# Nanobody design against a CmcI family methyltransferase

Target, a bacterial CmcI family methyltransferase: MSLFQKLRLFRYNYIKNRNLTDIAISNGCDKWGAHFYTPHYESHFESLRNEKIILLEIGIGGYSNINYGGASLRMWKEFFKKGKIYGIDIYDKSKLDEKRIKTFQGSQVDNYFLEKVLKTSGCPDIIIDDGSHINEHIIESFKLLFPKLKNGGIYVVEDVQTSYWPDYGGDSENLDNPDTAINFFKSLVHSLNYQELLIEEYQPTYYDQNIISIQFYHNLIFIYKGSNDEPSNMVINNRILNK

Starting nanobody, numbered sequentially along the chain: EVQLQASGGGLVQAGGSLRLSCAASGRTFNLIRMAWFRQAPGKEREFVTAIGRSGKPLSYTDSVKGRFTISRDNAKNTVYLEMNSLKPEDTAVYYCATIDDFIGPGKVEEEFFNYWGQGTQVTVSS

The two are predicted to dock like this:
């Protein structure tokens, strides 16, 4: 094998096997450097890398500058080689549209707008909230979009630090404030275990039935959608009782 | 495209009270921090107070602590400034300002605010 053939094979293997952190750096995406999200994302998304997935990201970046933003969308396009990447933003970002990337202008809390987006995109495998970071918007967007996520799909909330910042509706003085995004998602831990509740005539909620795991990282939350239907397993006198 | 309309200014005697209002219109979805600034004749514009979406005041400049109260009605996209025990030194044009960009806590310098009202005059006679 010639030196030139060895160099070509090395470059091919490097590009083919790039990790998400390297992809973020090469695309100028702040999910690495300003934040440290890319190892967590890679841990959760690697098994989907070669699948024809649909990803919807709230927030495109660049704010009011119509020529800036889209670094994360390009990062996702490169990582998900067969994926279709959709972005929504309150500002018009249509100049960022390209093959396998489509953007929409509208509010993350406008159900009519979101339904129109989903009619175009289809049912997402992944939804990422990197939007306004306002606590009530995070909660409302989850309520509107989580039911529309594909079964087996993943919902991600970025920049949870705003749960502690009054500017965004957060609270650092009462860490149990129920109006904050962090406490809304913490409360869903009980949904994972709803089969264990000792409440007569309890009616399971949608979240009880459809959340199978939640992972909390520094400023980042992953919520997995799936059938949460395994019965409680109690043992009495060395027998398993069916519920 | 956010428009801010400040009102409630006027002439008042020292020791008196006024209530300023600032209503936001247009693209108000992402408004996070709302603030009051003031500019006395011949002086630079200075920060007075700010409030976040939680309705909790973020800070007050020292000269108004205990006398001024900021509040906010998110449903009306309106911020208020209750000014009590007014002094002649409070005479100024009062400006409301807001921001819709992501910003960390504690940033109250005027360069971080990207929308401004035209102001309302407050005159405190001795």
């Amino acid at each position: 094998m010639s030196l030139f053939q060895k160099l070509r094979l090395f470059r091919y293997n490097y590009i083919k096997n790039r990790n998400l952190t390297d992809i973020a750096i090469s695309n100028g995406c702040d999910k690495w450097g300003a934040h440290f999200y890319t190892p967590h994302y890679e841990s959760h998304f690697e098994s989907l890398r070669n699948e024809k997935i649909i990803l919807l990201e709230i927030g495109i970046g660049g704010y009011s500058n119509i020529n800036y933003g889209g670094a994360s969308l390009r990062m996702w396009k490169e990582f998900f080689k067969k994926g279709k990447i959709y972005g929504i933003d309150i500002y018009d970002k249509s100049k960022l549209d390209e093959k396998r990337i489509k953007t929409f202008q509208g509010s993350q809390v406008d159900n009519y707008f979101l339904e129109k987006v989903l009619k175009t995109s289809g049912c997402p495998d992944i939804i990422i909230d990197d939007g306004s970071h306002i606590n009530e918007h995070i909660i409302e967007s989850f309520k509107l979009l989580f039911p529309k996520l594909k079964n087996g799909g993943i919902y991600v909330v970025e920049d949870v630090q705003t749960s502690y910042w009054p500017d965004y509706g957060g609270d650092s003085e009462n860490l149990d404030n129920p109006d904050t995004a962090i406490n809304f998602f913490k409360s869903l831990v009980h949904s994972l275990n709803y089969q264990e509740l000792l409440i007569e005539e309890y009616q399971p909620t949608y979240y009880d039935q459809n959340i199978i795991s939640i992972q909390f990282y520094h400023n980042l939350i992953f919520i997995y959608k799936g059938s949460n239907d395994e019965p409680s397993n109690m043992v009495i006198n060395n027998r398993i009782l069916n519920k | 495209e956010v428009q801010l309309q400040a009102s409630g200014g006027g002439l008042v005697q020292a020791g008196g009270s006024l209530r300023l209002s600032c209503a936001a219109s247009g693209r108000t979805f992402n408004l996070i921090r709302m603030a009051w600034f003031r500019q006395a004749p011949g002086k630079e514009r200075e920060f007075v107070t700010a409030i976040g979406r939680s309705g909790k005041p973020l800070s007050y400049t020292d000269s108004v602590k205990g006398r001024f109260t900021i509040s906010r009605d998110n449903a009306k996209n309106t911020v208020y400034l209750e000014m009590n025990s007014l002094k002649p030194e409070d005479t100024a044009v009062y400006y409301c300002a807001t921001i819709d960009d992501f910003i960390g806590p504690g940033k109250v310098e005027e360069e971080f605010f990207n929308y401004w009202g035209q102001g309302t005059q407050v005159t405190v006679s001795s």

All structures and effects came from comparing computer-predicted interfaces, and none was measured.

## Round 1: G52N and R53K

In the nanobody's CDR2, G52 grazed target P166 and D167. Its neighbour R53 made backbone hydrogen bonds to both, touched target I134 and formed a salt bridge with E136. Together, G52N and R53K were expected to hurt, so the starting sequence remained the working design. The variant could not be placed reliably on the target, leaving the cause unclear.

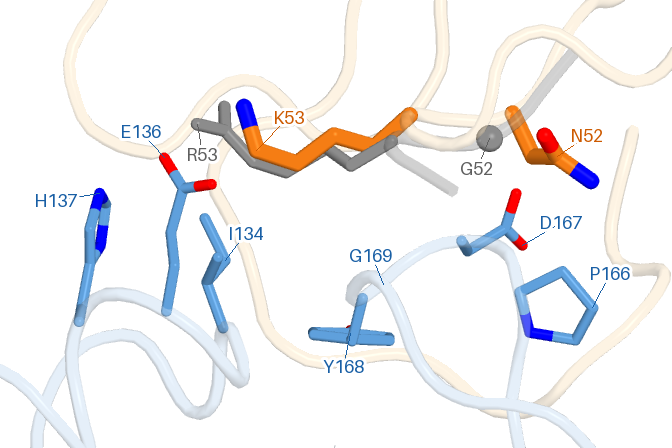
R53K and G52N near target I134, E136, P166 and D167, with old side chains gray, new ones orange and target residues blue. Here and below, any dashes link polar atoms that lie close in one sampled model; the discussion ignores those that don't recur across predictions.

## Round 2: R27M and G52K

R27M replaced a CDR1 arginine hydrogen-bonded to the backbone of target I90, while G52K put a long side chain beside target P166 and D167. The pair was expected to hurt and was dropped. No dependable binding geometry emerged, possibly because position 52 had little room.

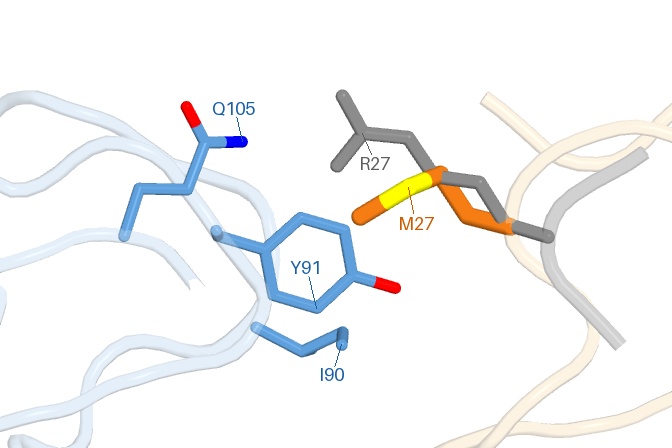
R27M near target I90, Y91 and Q105.

## Round 3: F29S

F29S removed a CDR1 ring that lay against target I90, S107, Q108, V109 and H137. This edit was expected to help and entered the working design. S29 made only a backbone hydrogen bond to target H137, while nanobody F102 gained contact with target D159. Despite its contacts, the bulky ring may have kept the nanobody from settling well.

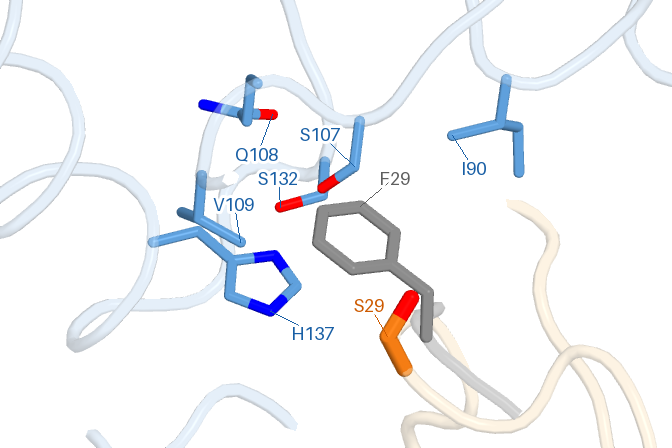
F29S near target I90, S107, Q108, V109 and H137.

## Round 4: G52Q, D100R and D101E

G52Q enlarged the glycine beside target P166 and D167. In CDR3, D100R replaced a hydrogen-bond partner of target Y91, and D101E lengthened a residue touching target Y63. The combination was expected to hurt and was set aside. R100 touched Y91 without the hydrogen bond, and E101 stayed against Y63. Q52 pressed on P166 and D167, but nanobody R53 lost its backbone bond to D167 and L58 its contact there, suggesting that CDR2 had been displaced.

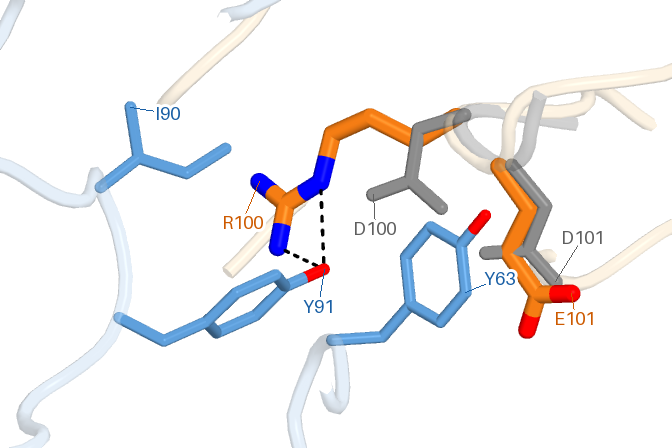
D100R and D101E near target Y63 and Y91.

## Round 5: N30H, G52E and S54F

Nanobody N30 touched target I90, G52 lay near P166 and D167, and S54 made a backbone hydrogen bond with P166. Introducing N30H, G52E and S54F was expected to hurt, and none was kept. H30 also reached target S132, and F54 traded P166 for target D167, Y168 and G169. E52 brought its negative charge close to D167, a likely repulsion, and nanobody R53 and L58 lost the same contacts as in round 4.

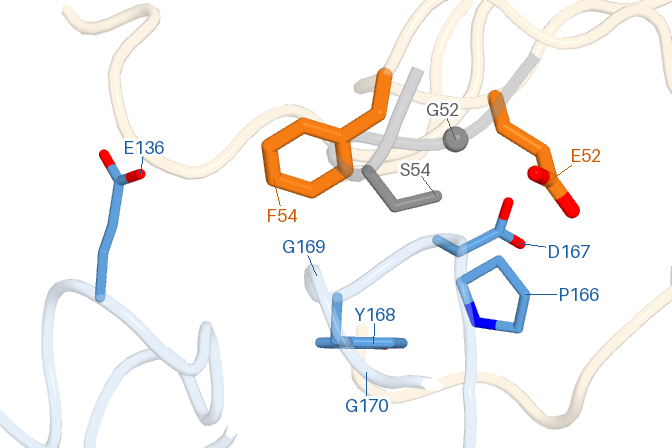
S54F and G52E near target P166, D167, Y168 and G169.

## Round 6: D101E, F102Y and I103V

In CDR3, D101 touched target Y63, F102 nestled among target H133, D159, T162, W165 and Y168, and the I103 backbone bonded to Y168. The conservative edits D101E, F102Y and I103V were expected to help, and all joined the working design. E101 and V103 preserved the earlier contacts. Y102 kept H133, W165 and Y168, and added a hydrogen bond to target Q161 and a backbone bond to Y63. Its hydroxyl plausibly suited the polar edge of this aromatic pocket, though the edit was not tested alone.

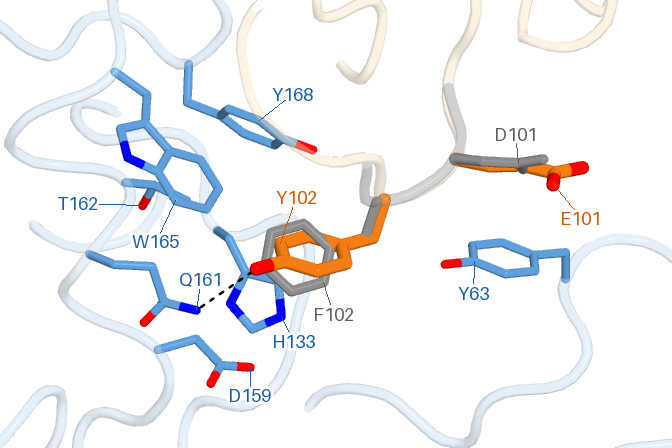
F102Y and D101E near target Y63, H133, Q161, W165 and Y168.

## Round 7: I32H, L58Q and E101L

Nanobody I32 rested against target I134 and Y168, L58 against target P166 and D167, and E101 against target Y63. I32H, L58Q and E101L were expected to hurt badly and were discarded. L101 still touched Y63, but H32 lost I134, and Q58 hydrogen-bonded to D167 while both it and nanobody K56 left P166. Polar side chains probably covered these nonpolar patches poorly.

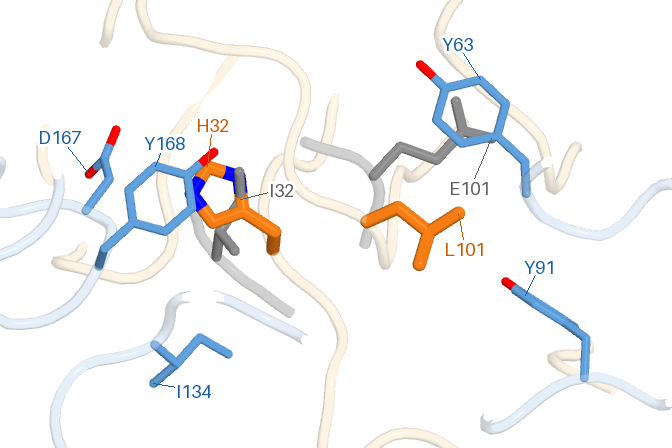
I32H and E101L near target Y63, I134, D167 and Y168.

## Round 8: G52V and P105Y

G52V added a branched side chain near target P166 and D167, and P105Y replaced a CDR3 proline lying against target W165. Expected to hurt severely, the pair was not kept. The modelled complex was too uncertain to interpret, though either edit could have distorted its loop.

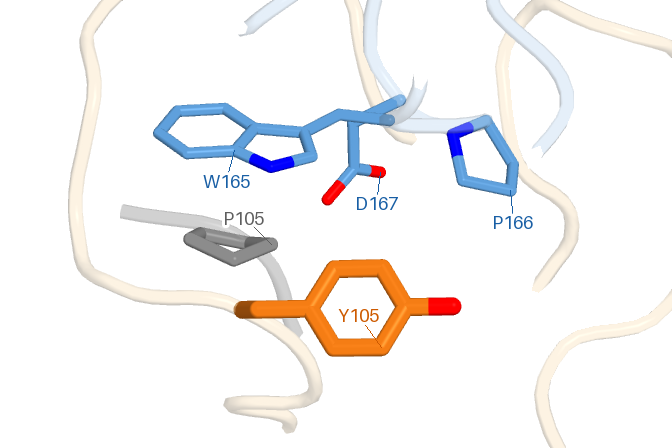
P105Y near target W165, P166 and D167.

## Round 9: R33H and K56I

These edits replaced two positive nanobody residues: R33, paired with target D167, and K56, paired with target E173 and touching P166. The change was expected to hurt, so the working design stood. H33 hydrogen-bonded to D167 and I56 still touched P166, but both salt bridges vanished, a likely cost against this acidic loop.

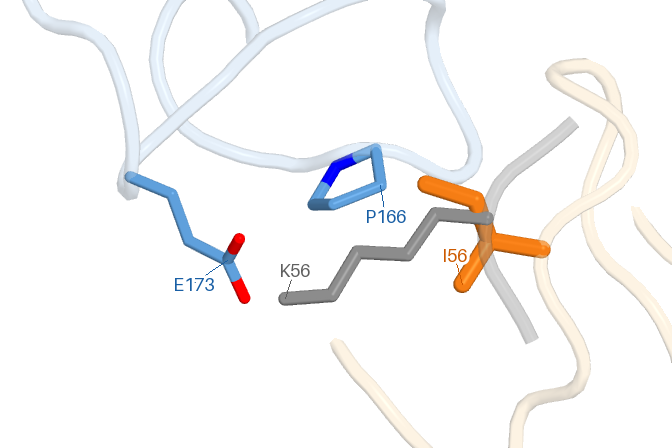
K56I near target P166 and E173.

## Round 10: R53H and I99T

Nanobody R53 touched target I134, D167 and Y168, formed a salt bridge with E136, and made backbone bonds with P166 and D167. I99, in CDR3, had no consistent target contact. R53H with I99T was expected to help, and both were carried forward. H53 gave up the salt bridge but retained I134, Y168 and the backbone bond to D167. Nanobody N30 gained contact with target S132, as did I32 and R33 with target D167. The shorter histidine may have let CDR1 sit closer, although T99 could have contributed indirectly.

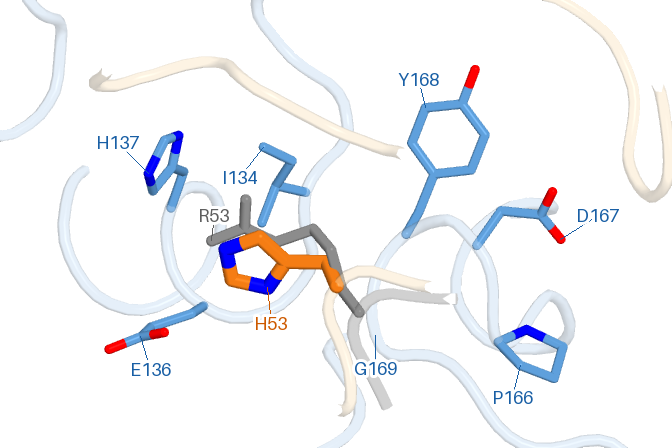
R53H near target I134, E136, D167 and Y168.

## Round 11: S29A, I32V and Y102D

The nanobody's S29 backbone bonded to target H137, I32 touched target I134, D167 and Y168, and Y102 filled the aromatic pocket. Shrinking them through S29A, I32V and Y102D was expected to hurt, and the edits were dropped. A29 kept the backbone bond, but V32 no longer reached I134. D102 hydrogen-bonded to Y168 but lost target H133, W165 and Q161, and its charge probably repelled nearby target D159.

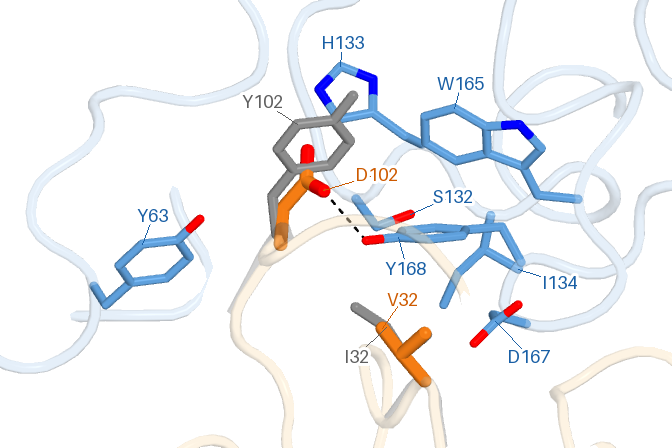
Y102D and I32V near target H133, I134, W165 and Y168.

## Round 12: R27Y and G52K

R27Y replaced the arginine that touched and hydrogen-bonded to target I90, and G52K placed lysine beside target P166 and D167. This pairing was expected to hurt greatly and went no further. As in round 2, which shared G52K, there was no trustworthy placement from which to read contacts.

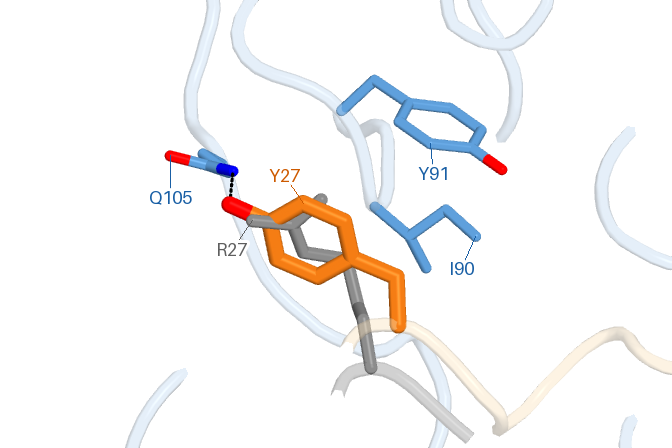
R27Y near target I90, Y91 and Q105.

## Round 13: Y115F

Y115F removed the hydroxyl from a CDR3 tyrosine hydrogen-bonded to target Y91. It was expected to make little difference, and the working design kept Y115. F115 only brushed Y91, suggesting that the bond contributed little.

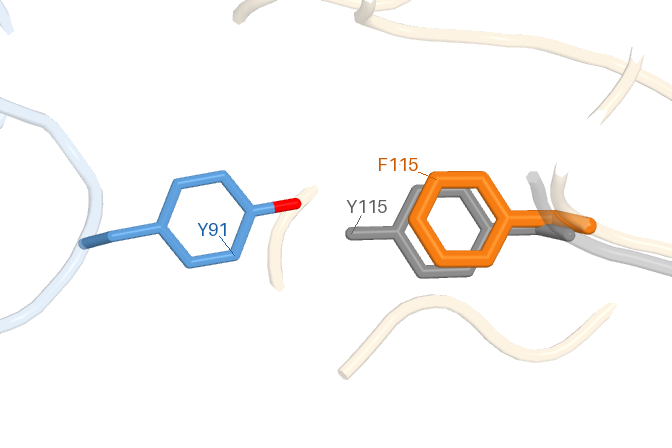
Y115F near target Y91.

## Round 14: N30G, V103F and P105A

Nanobody N30 touched target I90 and S132, the V103 backbone bonded to target Y168, and P105 lay against target W165. Taken together, N30G, V103F and P105A were expected to hurt and were not adopted. F103 and A105 preserved those contacts, whereas G30 merely skimmed target I134 and H137. Losing the asparagine's packing was one plausible cause.

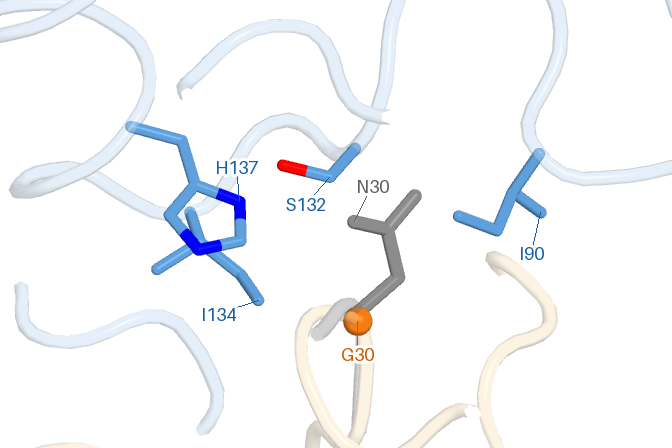
N30G near target I90, S132, I134 and H137.

## Round 15: E101D, Y102G and P105F

In CDR3, E101D shortened the residue against target Y63, Y102G removed the ring from the aromatic pocket, and P105F replaced the proline against target W165. The set was expected to hurt substantially and was discarded. D101 kept Y63, and F105 touched W165 and target D167, but G102 made only faint contact with Y63 and target Y168. The emptied pocket probably mattered most.

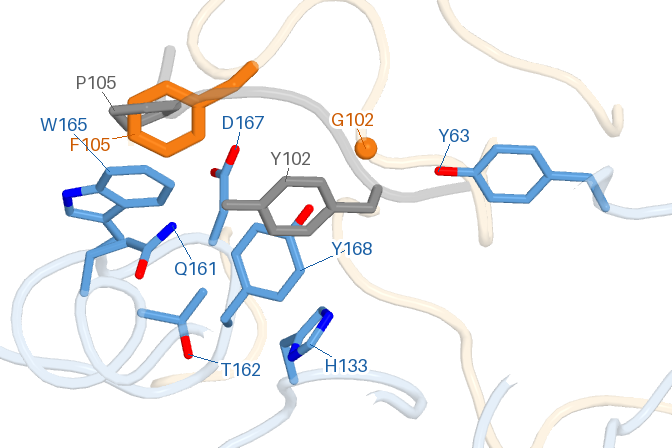
Y102G and P105F near target H133, Q161, W165, D167 and Y168.

## Round 16: H53R, L58H and Y102L

Nanobody H53 contacted target I134, D167 and Y168, L58 covered target P166 and D167, and Y102 occupied the pocket. H53R, L58H and Y102L were expected to hurt markedly, leaving the working design unchanged. R53 regained the salt bridge with target E136, but H58 hydrogen-bonded to D167 without covering P166, and L102 lost target W165 and Q161. Nanobody G106 also lost its backbone bond to D167. These losses apparently outweighed any benefit from the salt bridge.

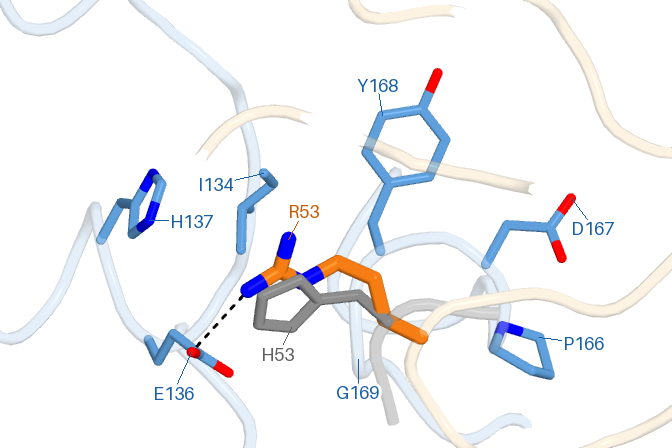
H53R near target I134, E136, D167 and Y168.

## Round 17: R33K and Y115F

R33K changed the CDR1 arginine paired with target D167, and Y115F changed the tyrosine bonded to target Y91. The two were expected to help and were kept. K33 preserved the salt bridge, F115 only grazed Y91, and nanobody S54 lost a hydrogen bond to target P166. Because Y115F alone had been neutral, R33K was the likelier contributor, though the contacts did not explain why.

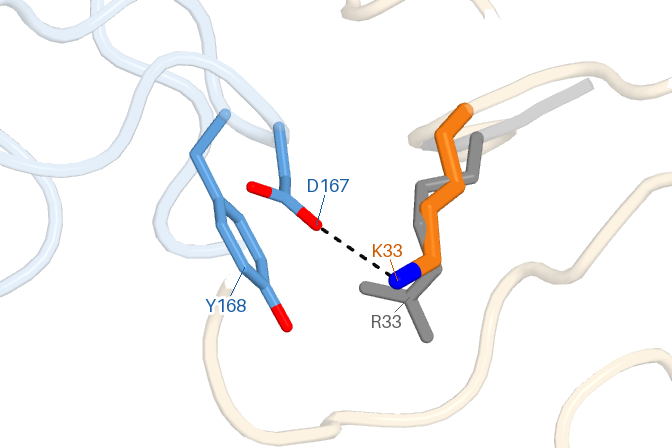
R33K near target D167 and Y168.

## Final design

The best design carried F29S, R33K, R53H, I99T, D101E, F102Y, I103V and Y115F. Its interface was modelled with confidence and predicted to be far better than the starting one.

Final sequence: EVQLQASGGGLVQAGGSLRLSCAASGRTSNLIKMAWFRQAPGKEREFVTAIGHSGKPLSYTDSVKGRFTISRDNAKNTVYLEMNSLKPEDTAVYYCATTDEYVGPGKVEEEFFNFWGQGTQVTVSS

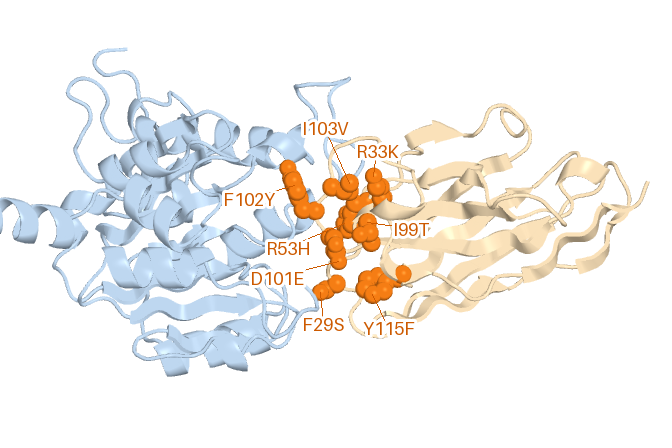
The final complex, with the target pale blue, the nanobody pale orange and side chains that differ from the start as orange spheres.

## What the predictions favored

Most edits came in groups, so preferences at single positions remained inferences. The predictions favored an aromatic residue at nanobody position 102, preferably tyrosine, which met target H133, W165 and Y168 and bonded to Q161. They also favored positive side chains at 33 and 56, facing target D167 and E173, and nonpolar ones at 32 and 58, covering target I134 and P166. Serine was preferred to phenylalanine at 29, and histidine served at 53 without a salt bridge.

Designs fared worse when they lost the ring at 102, made 32 and 58 polar, or removed the charges at 33 and 56. Acidic side chains close to target D159 or D167 also appeared unfavorable. Every design that replaced nanobody G52 or P105 was expected to hurt, so the predictions favored leaving both in place.